# Fitting a nanobody to a helix and strand of an EthD family reductase

The site on this EthD family reductase from a Chloroflexota bacterium posed a problem of mixed chemistry. Acidic and basic side chains lay among nonpolar ones on a helical segment and the adjoining strand, so a binder had to cover hydrophobic surface while accommodating charges and backbone polar groups. All structures and binding effects described here were computed, and none has been tested by experiment.

Target: MVKLVSLMKRKQGLSREDFANWAVKEHSPLGLKFPGVRGYHISVLAPDQPETEFDGVFELWFDDMDSLQKALDSPAGHAARDDAMAHAEKRVHLRTQEHVIKDSH

Starting nanobody: QVQLVESGGGLVQAGGSLRLSCAASGSISSIISMGWYRQAPGKQRELVAAIASDGYLSYADSVKGRFTISRDNAKNTVYLQMNSLKPGDTAVYYCNLLLRDGPLETQYWGQGTQVTVSS

Backbone model:
């Protein structure tokens, strides 16, 4: 499987709490509509984490790179990008091949 | 460096029309999308319309059928034709340019142009 790892820094004027709430409650339904998505995790900064370069990590699993790209180019992919641009100052996309050393429980 | 030059805002009566334009210039390598966002007092900035590099068009539900986004690829210019304007369309309208630089996606914003729709 392949994984899209997206890193976002919240835009100026948003609190970390508002960004986390947006990511989990408002943004996540858009990613669930991605055709071919097999898994979707969102990680936000722990409350005691000092200010750093990114506020959230978004992980989406797909069968292969073609499926990942089709999802990004779909209507759902465009909607998610537009919503992210309204809430994030910058975004990094990493297209990765996953190597599982030990599965989470 | 990237520069965005916006024009076309102003005061208009309800039912009227305005056309916004935004020209992008400078070091423009890989455009992901161009578009328009708006912000009314006390509200969050929201998407109005965007056109992706593959030609995909996005519109807010509140403007569908009234606003039309278009692009002049030769000039790296995006236009927003706003018809049947309503007082609820009153906001500052911001041009947005999204560029890809390797894995990094970087936004550029215009300074904003005021659109005021009087009843």
């Amino acid at each position: 499987m392949v994984k899209l790892v997206s890193l976002m820094k919240r835009k100026q004027g948003l609190s970390r709490e508002d960004f986390a709430n947006w990511a989990v409650k408002e943004h996540s339904p858009l990613g669930l509509k991605f055709p071919g998505v097999r898994g979707y995790h969102i990680s936000v900064l722990a409350p005691d984490q000092p200010e750093t370069e990114f506020d959230g990590v978004f992980e989406l699993w797909f069968d292969d790179m073609d499926s990942l790209q089709k999802a990004l180019d779909s209507p759902a992919g465009h909607a998610a990008r537009d919503d992210a641009m309204a809430h994030a100052e910058k975004r990094v996309h990493l297209r990765t091949q996953e190597h599982v050393i030990k599965d989470s429980h | 460096q990237v520069q965005l030059v916006e024009s076309g805002g102003g005061l208009v009566q309800a039912g009227g029309s305005l056309r916004l334009s935004c020209a992008a210039s400078g070091s423009i390598s890989s455009i992901i999308s161009m578009g328009w966002y708006r912000q009314a007092p006390g509200k969050q900035r929201e998407l109005v319309a965007a056109i992706a590099s593959d030609g995909y068009l996005s519109y807010a539900d509140s403007v569908k059928g009234r606003f039309t986004i278009s692009r002049d690829n030769a000039k790296n210019t995006v236009y927003l034709q706003m018809n049947s304007l309503k007082p609820g369309d009153t906001a500052v309208y911001y041009c947005n340019l999204l560029l890809r630089d390797g894995p990094l996606e970087t936004q550029y914003w215009g300074q904003g142009t005021q659109v005021t729709v009087s009843s």

Residues are numbered sequentially along each chain, without an antibody numbering scheme. At the start, the binder's CDR2 and framework residues Y37 and L47 faced the target's helical segment, while CDR3 reached from target R81 and M85 to the strand at R91 and H93. Each variant was built from, and compared with, the best design up to that point, called the parent.

## CDR1 and CDR2 near the helical segment

The replacement I28L gave a binder predicted to be about as tight as the parent. Neither isomer made a lasting target contact from this CDR1 position, and the parent was retained.

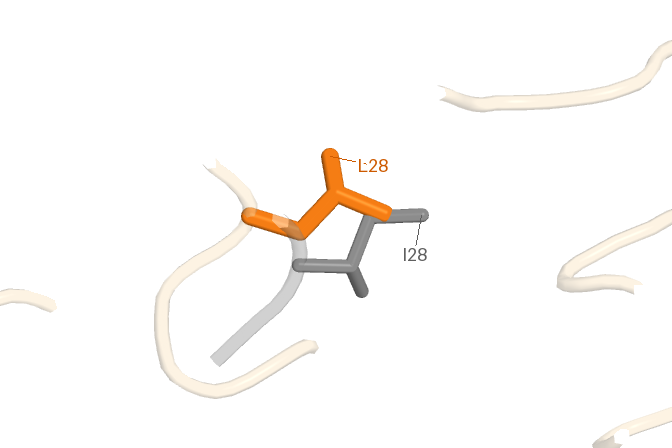
I28L is shown with no target residue near enough to draw; in the close-ups, old side chains are gray, new ones orange and target residues blue. The close-ups each come from a single predicted structure, whose polar contacts are dashed; the text counts only contacts that most of the models share.

Bearing S33A, the binder was expected to hold the target with essentially unchanged strength. Serine and alanine both only grazed target R81, suggesting that this CDR1 hydroxyl contributed little. S33 stayed.

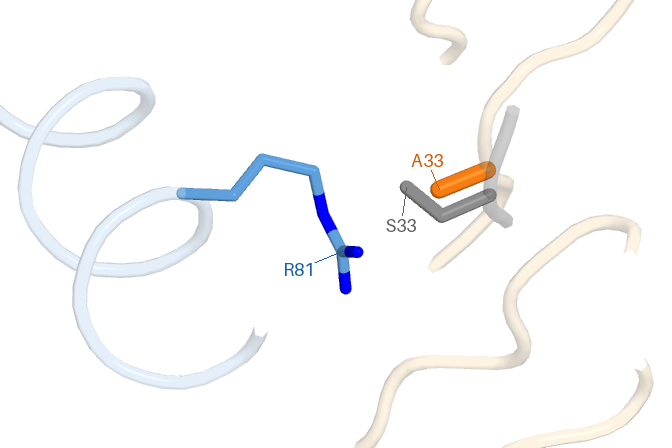
S33A is shown beside target R81.

With Y56L, predicted affinity fell. In CDR2, the tyrosine had rested against target P75 and H78, whereas the leucine variant could not be placed reliably. A flat aromatic ring may suit those two cyclic side chains better than a branched aliphatic group does, and Y56 was kept.

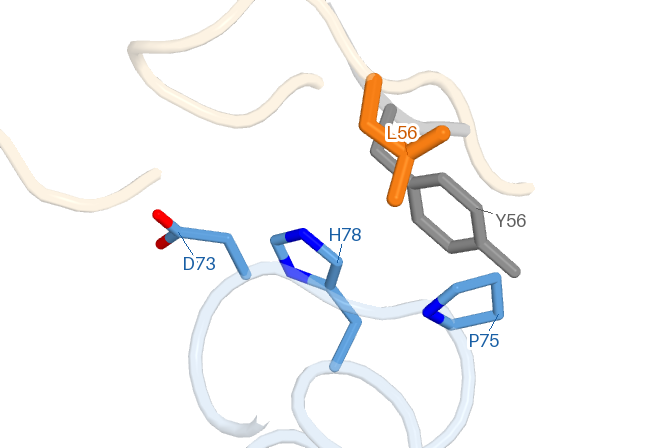
Y56L is shown with target D73, P75 and H78.

Introducing S58N+E105A brought a decline in modeled binding. S58 in CDR2 had hydrogen-bonded to target D82, while E105 in CDR3 had met target R91 through packing, a backbone hydrogen bond and a salt bridge. Alanine cannot form that ion pair, but with two replacements and an uncertain pose, the cause was unresolved. Neither was adopted.

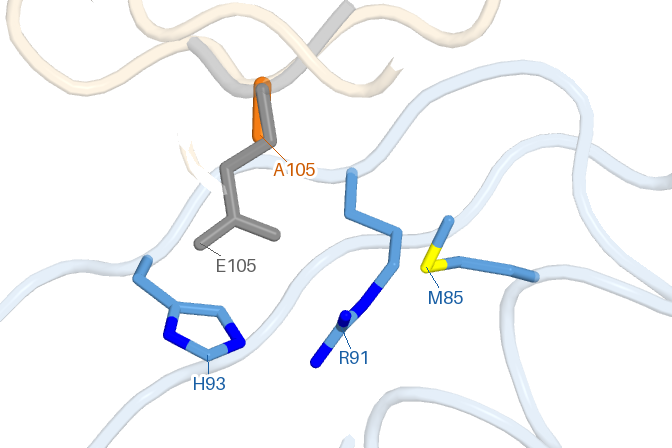
E105A is shown with target M85, R91 and H93.

## CDR3 along the target strand

Set against the parent, Q107P came out far better in predicted binding. The glutamine had lain against target M85 and hydrogen-bonded to the backbone of M85 and A88. Proline gave up those bonds and nestled against M85 and E89, where the helix gives way to the strand. Its ring may have combined a close fit with useful restraint of CDR3. This variant became the parent.

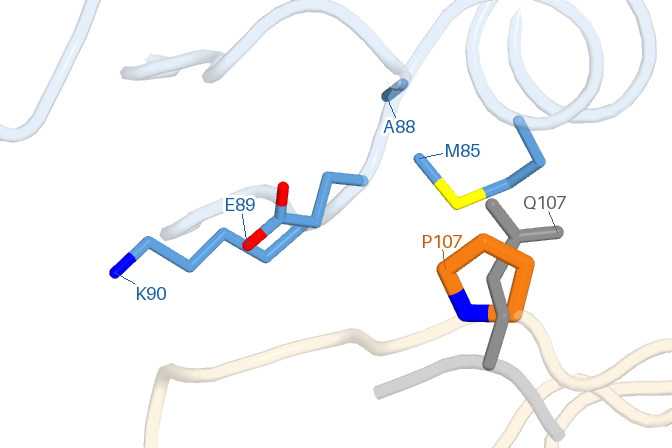
Q107P is shown with target M85, A88, E89 and K90.

P103V produced a binder predicted to be tighter than its parent. Valine preserved proline's contact with target V92 and its backbone hydrogen bond with H93, and also reached L94. The branched side chain probably covered this nonpolar part of the strand more fully, and it was carried forward.

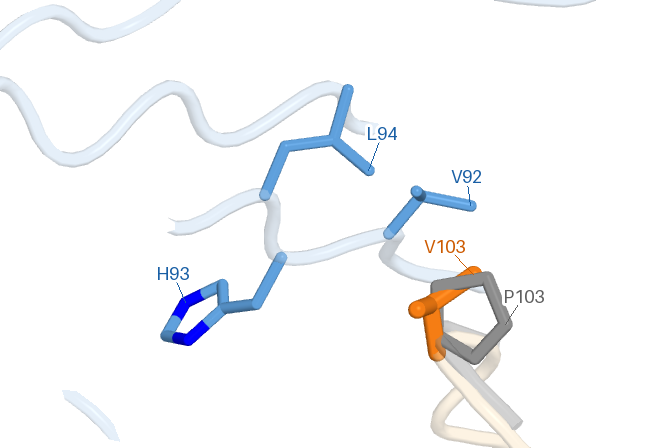
P103V is shown with target V92, H93 and L94.

Carrying E105I+T106D, the binder was predicted to bind far less strongly. E105 had formed a salt bridge and a backbone hydrogen bond with target R91, while T106 had only brushed E89 and K90. The pair removed the charge facing R91 and may have brought one near acidic E89, but no dependable pose emerged to separate these effects. The parent stood.

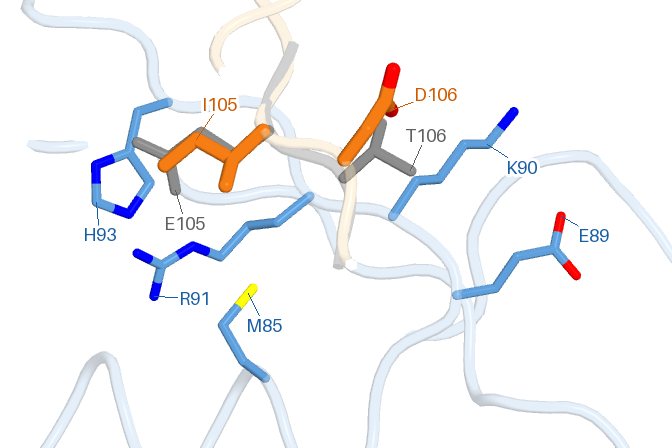
E105I+T106D is overlaid on the parent's pose, with target M85, E89, K90, R91 and H93.

For P107S, computed affinity was lower than the parent's. Serine still lay against target M85 and E89 and added hydrogen bonds to the backbone of both, while binder R45 came close to the similarly charged target K11. Like glutamine, serine offered hydrogen bonds yet fared worse than proline, which suggested that shape or rigidity mattered more here. P107 remained.

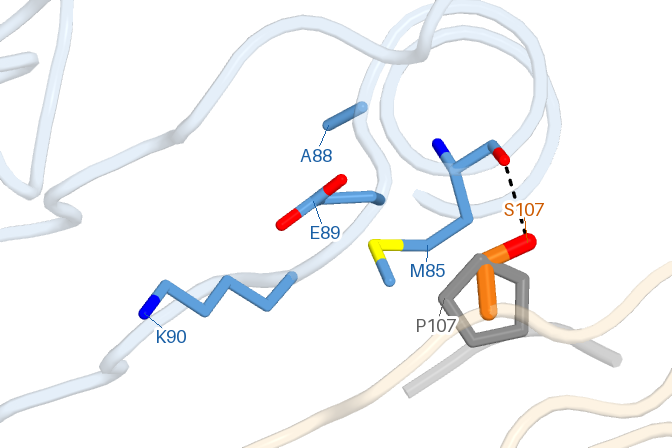
P107S is shown with target M85, A88, E89 and K90.

## The CDR2 aspartate and the middle of CDR3

Making D54Y+L104Y led to a steep decline in predicted binding. In the parent, D54 had hydrogen-bonded to target H78 despite lying near acidic D73, and L104 had leaned on target K90. The variant's placement was uncertain, so neither tyrosine could be singled out, and both were dropped.

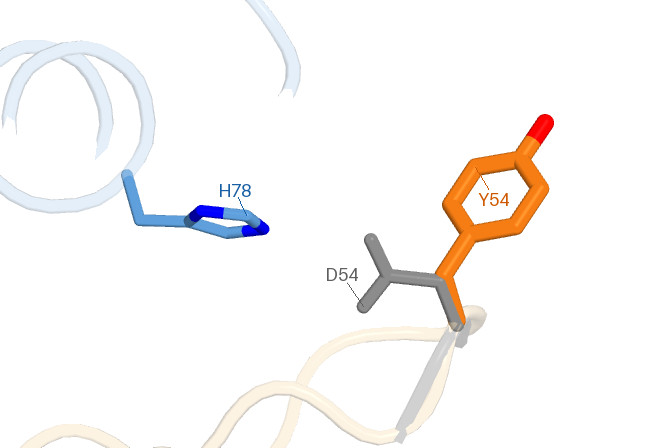
D54Y is overlaid on the parent's pose, with target H78.

Compared with the parent, E105F was worse in modeled binding. Phenylalanine kept the backbone hydrogen bond with target R91 and settled against H93, but lost the R91 salt bridge. Binder Y37, N96 and W109 also gained contact with target M85. The added packing apparently did not repay the loss of the ion pair, and E105 was retained.

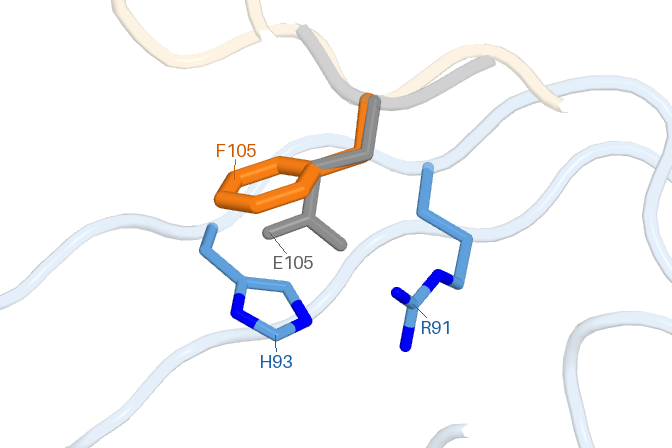
E105F is shown with target R91 and H93.

D54L yielded a binder predicted to be far looser than the parent. Leucine removed the negative charge near target D73, but also the group that hydrogen-bonded to H78. That bond plausibly outweighed the repulsion, although the variant's pose was too uncertain to confirm it. D54 stayed.

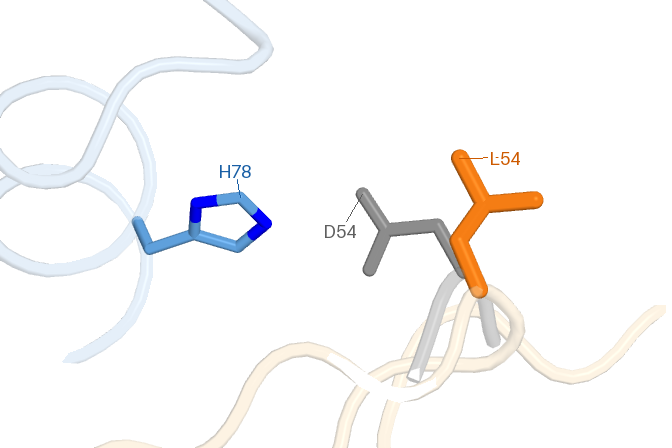
D54L is overlaid on the parent's pose, with target H78.

With L104P in place, the binder was expected to bind much less strongly. Leucine's contact with target K90 gave way to glancing contact with R91 and V92. Neighboring binder V103 also lost its backbone hydrogen bond with target H93 and its contact with L94. Proline probably bent this stretch away from the strand, besides lacking leucine's reach, and it was not adopted.

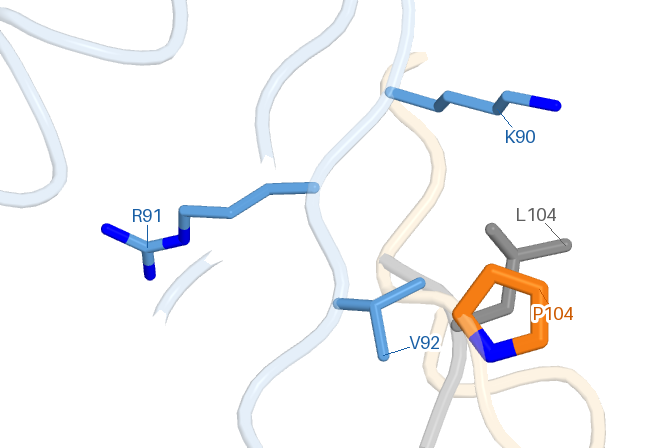
L104P is shown with target K90, R91 and V92.

For L104A+E105L, predicted affinity dropped sharply. Alanine no longer reached target K90 and only skimmed R91 and V92. L105 kept the backbone bond with R91 and lay against R91 and H93, but could form no salt bridge. Elsewhere, binder Y37 and W109 gained contact with target M85, while binder I32 lost contact with R81. The result fitted roles for both original side chains without separating them, and the parent was kept.

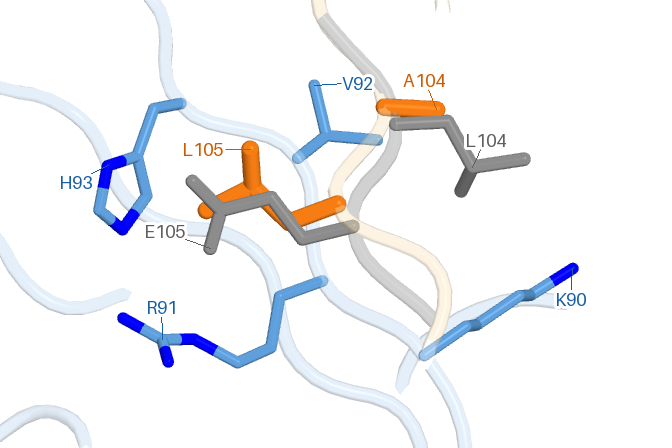
L104A+E105L is shown with target K90, R91, V92 and H93.

## The helical face from H78 to M85

Introducing L98A brought an improvement in predicted binding. This CDR3 leucine had pressed against target R81 and M85, whereas alanine touched only M85. A lost contact does not by itself explain a gain, though the smaller side chain may have relieved crowding. The variant became the parent.

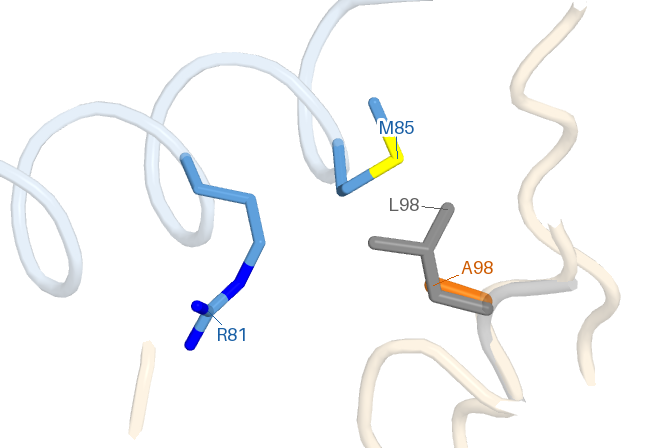
L98A is shown with target R81 and M85.

Against that parent, I32V+S58N came out better in computed binding. Shortening I32 in CDR1 reduced its contact with target R81 to a light touch. S58 had by then only grazed target H78 and D82, and the longer asparagine hydrogen-bonded to D82. Binder E105 also gained contact with target M85 and a hydrogen bond to H93. Both replacements were carried forward, with neither separately credited. The presence of N58 here suggested that E105A had caused the loss in S58N+E105A, although the parents differed.

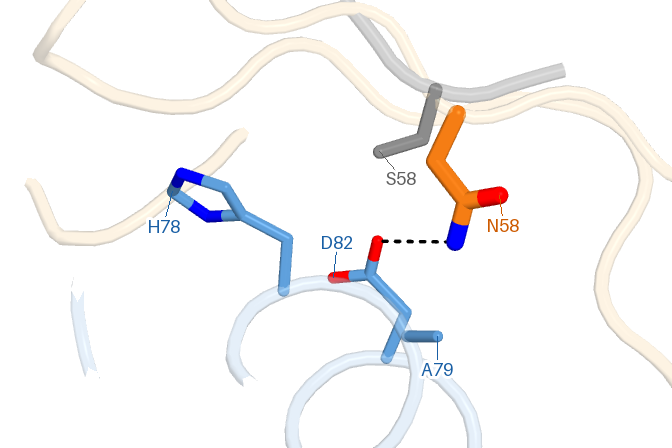
S58N is shown with target H78, A79 and D82.

D54Y, now alone, gave a binder predicted to be looser than the parent. Tyrosine lost the hydrogen bond to target H78 and merely brushed D73. Binder V32 gained packing and E105 a salt bridge with target R81, but binder R100 approached that same positive charge, and binder W109 lost contact with target A86. As with D54L, losing the H78 bond was a plausible cause, and D54 was retained.

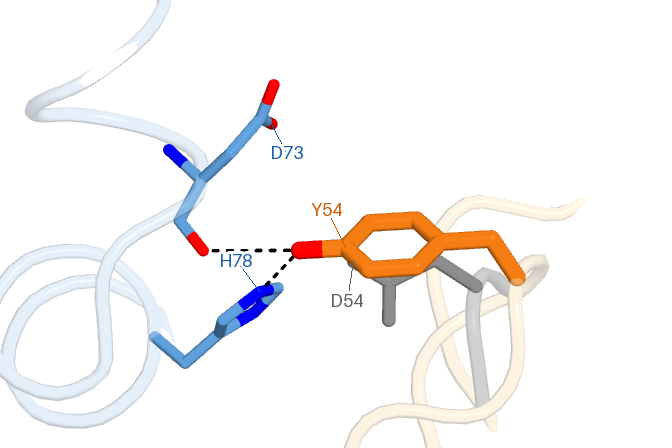
D54Y is shown with target D73 and H78.

## The assembled interface

The best design combined I32V+S58N+L98A+P103V+Q107P. It was predicted to bind far better than the starting nanobody, and its interface was modeled with confidence.

Final nanobody: QVQLVESGGGLVQAGGSLRLSCAASGSISSIVSMGWYRQAPGKQRELVAAIASDGYLNYADSVKGRFTISRDNAKNTVYLQMNSLKPGDTAVYYCNLALRDGVLETPYWGQGTQVTVSS

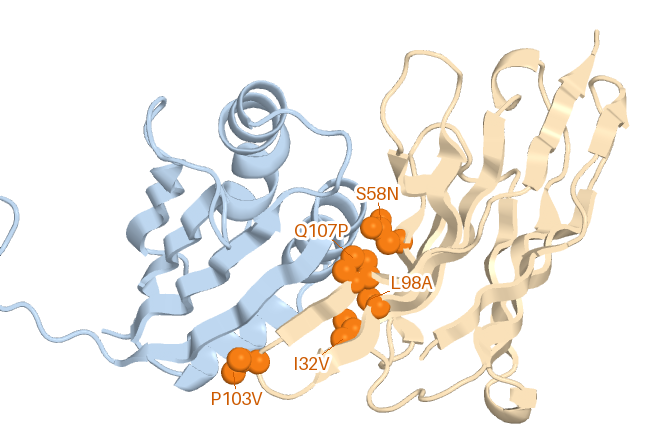
The final complex is shown with the target in pale blue, the binder in pale orange and the side chains that differ from the start as orange spheres.

Along the target's strand, the predictions favored a CDR3 with backbone hydrogen bonds to R91 and H93, supported by valine at binder position 103 against V92 and L94, leucine at 104 against K90, and glutamate at 105 paired with R91. Around target M85, they favored compact side chains: alanine at 98 and proline at 107.

On the helical segment, they favored aspartate at binder position 54 for target H78 and an aromatic ring at 56 over P75 and H78. Asparagine at 58, bonded to target D82, was supported only together with valine at 32. Binder framework residues Y37, Q44, L47 and W109 completed the contact with target D82, A86 and H87, but were never varied. Conservative replacements at 28 and 33 made little difference.

The predictions argued against proline at binder position 104, and against trading the carboxylate at 54 or 105 for a hydrophobic side chain, even where that removed a nearby like charge or added packing.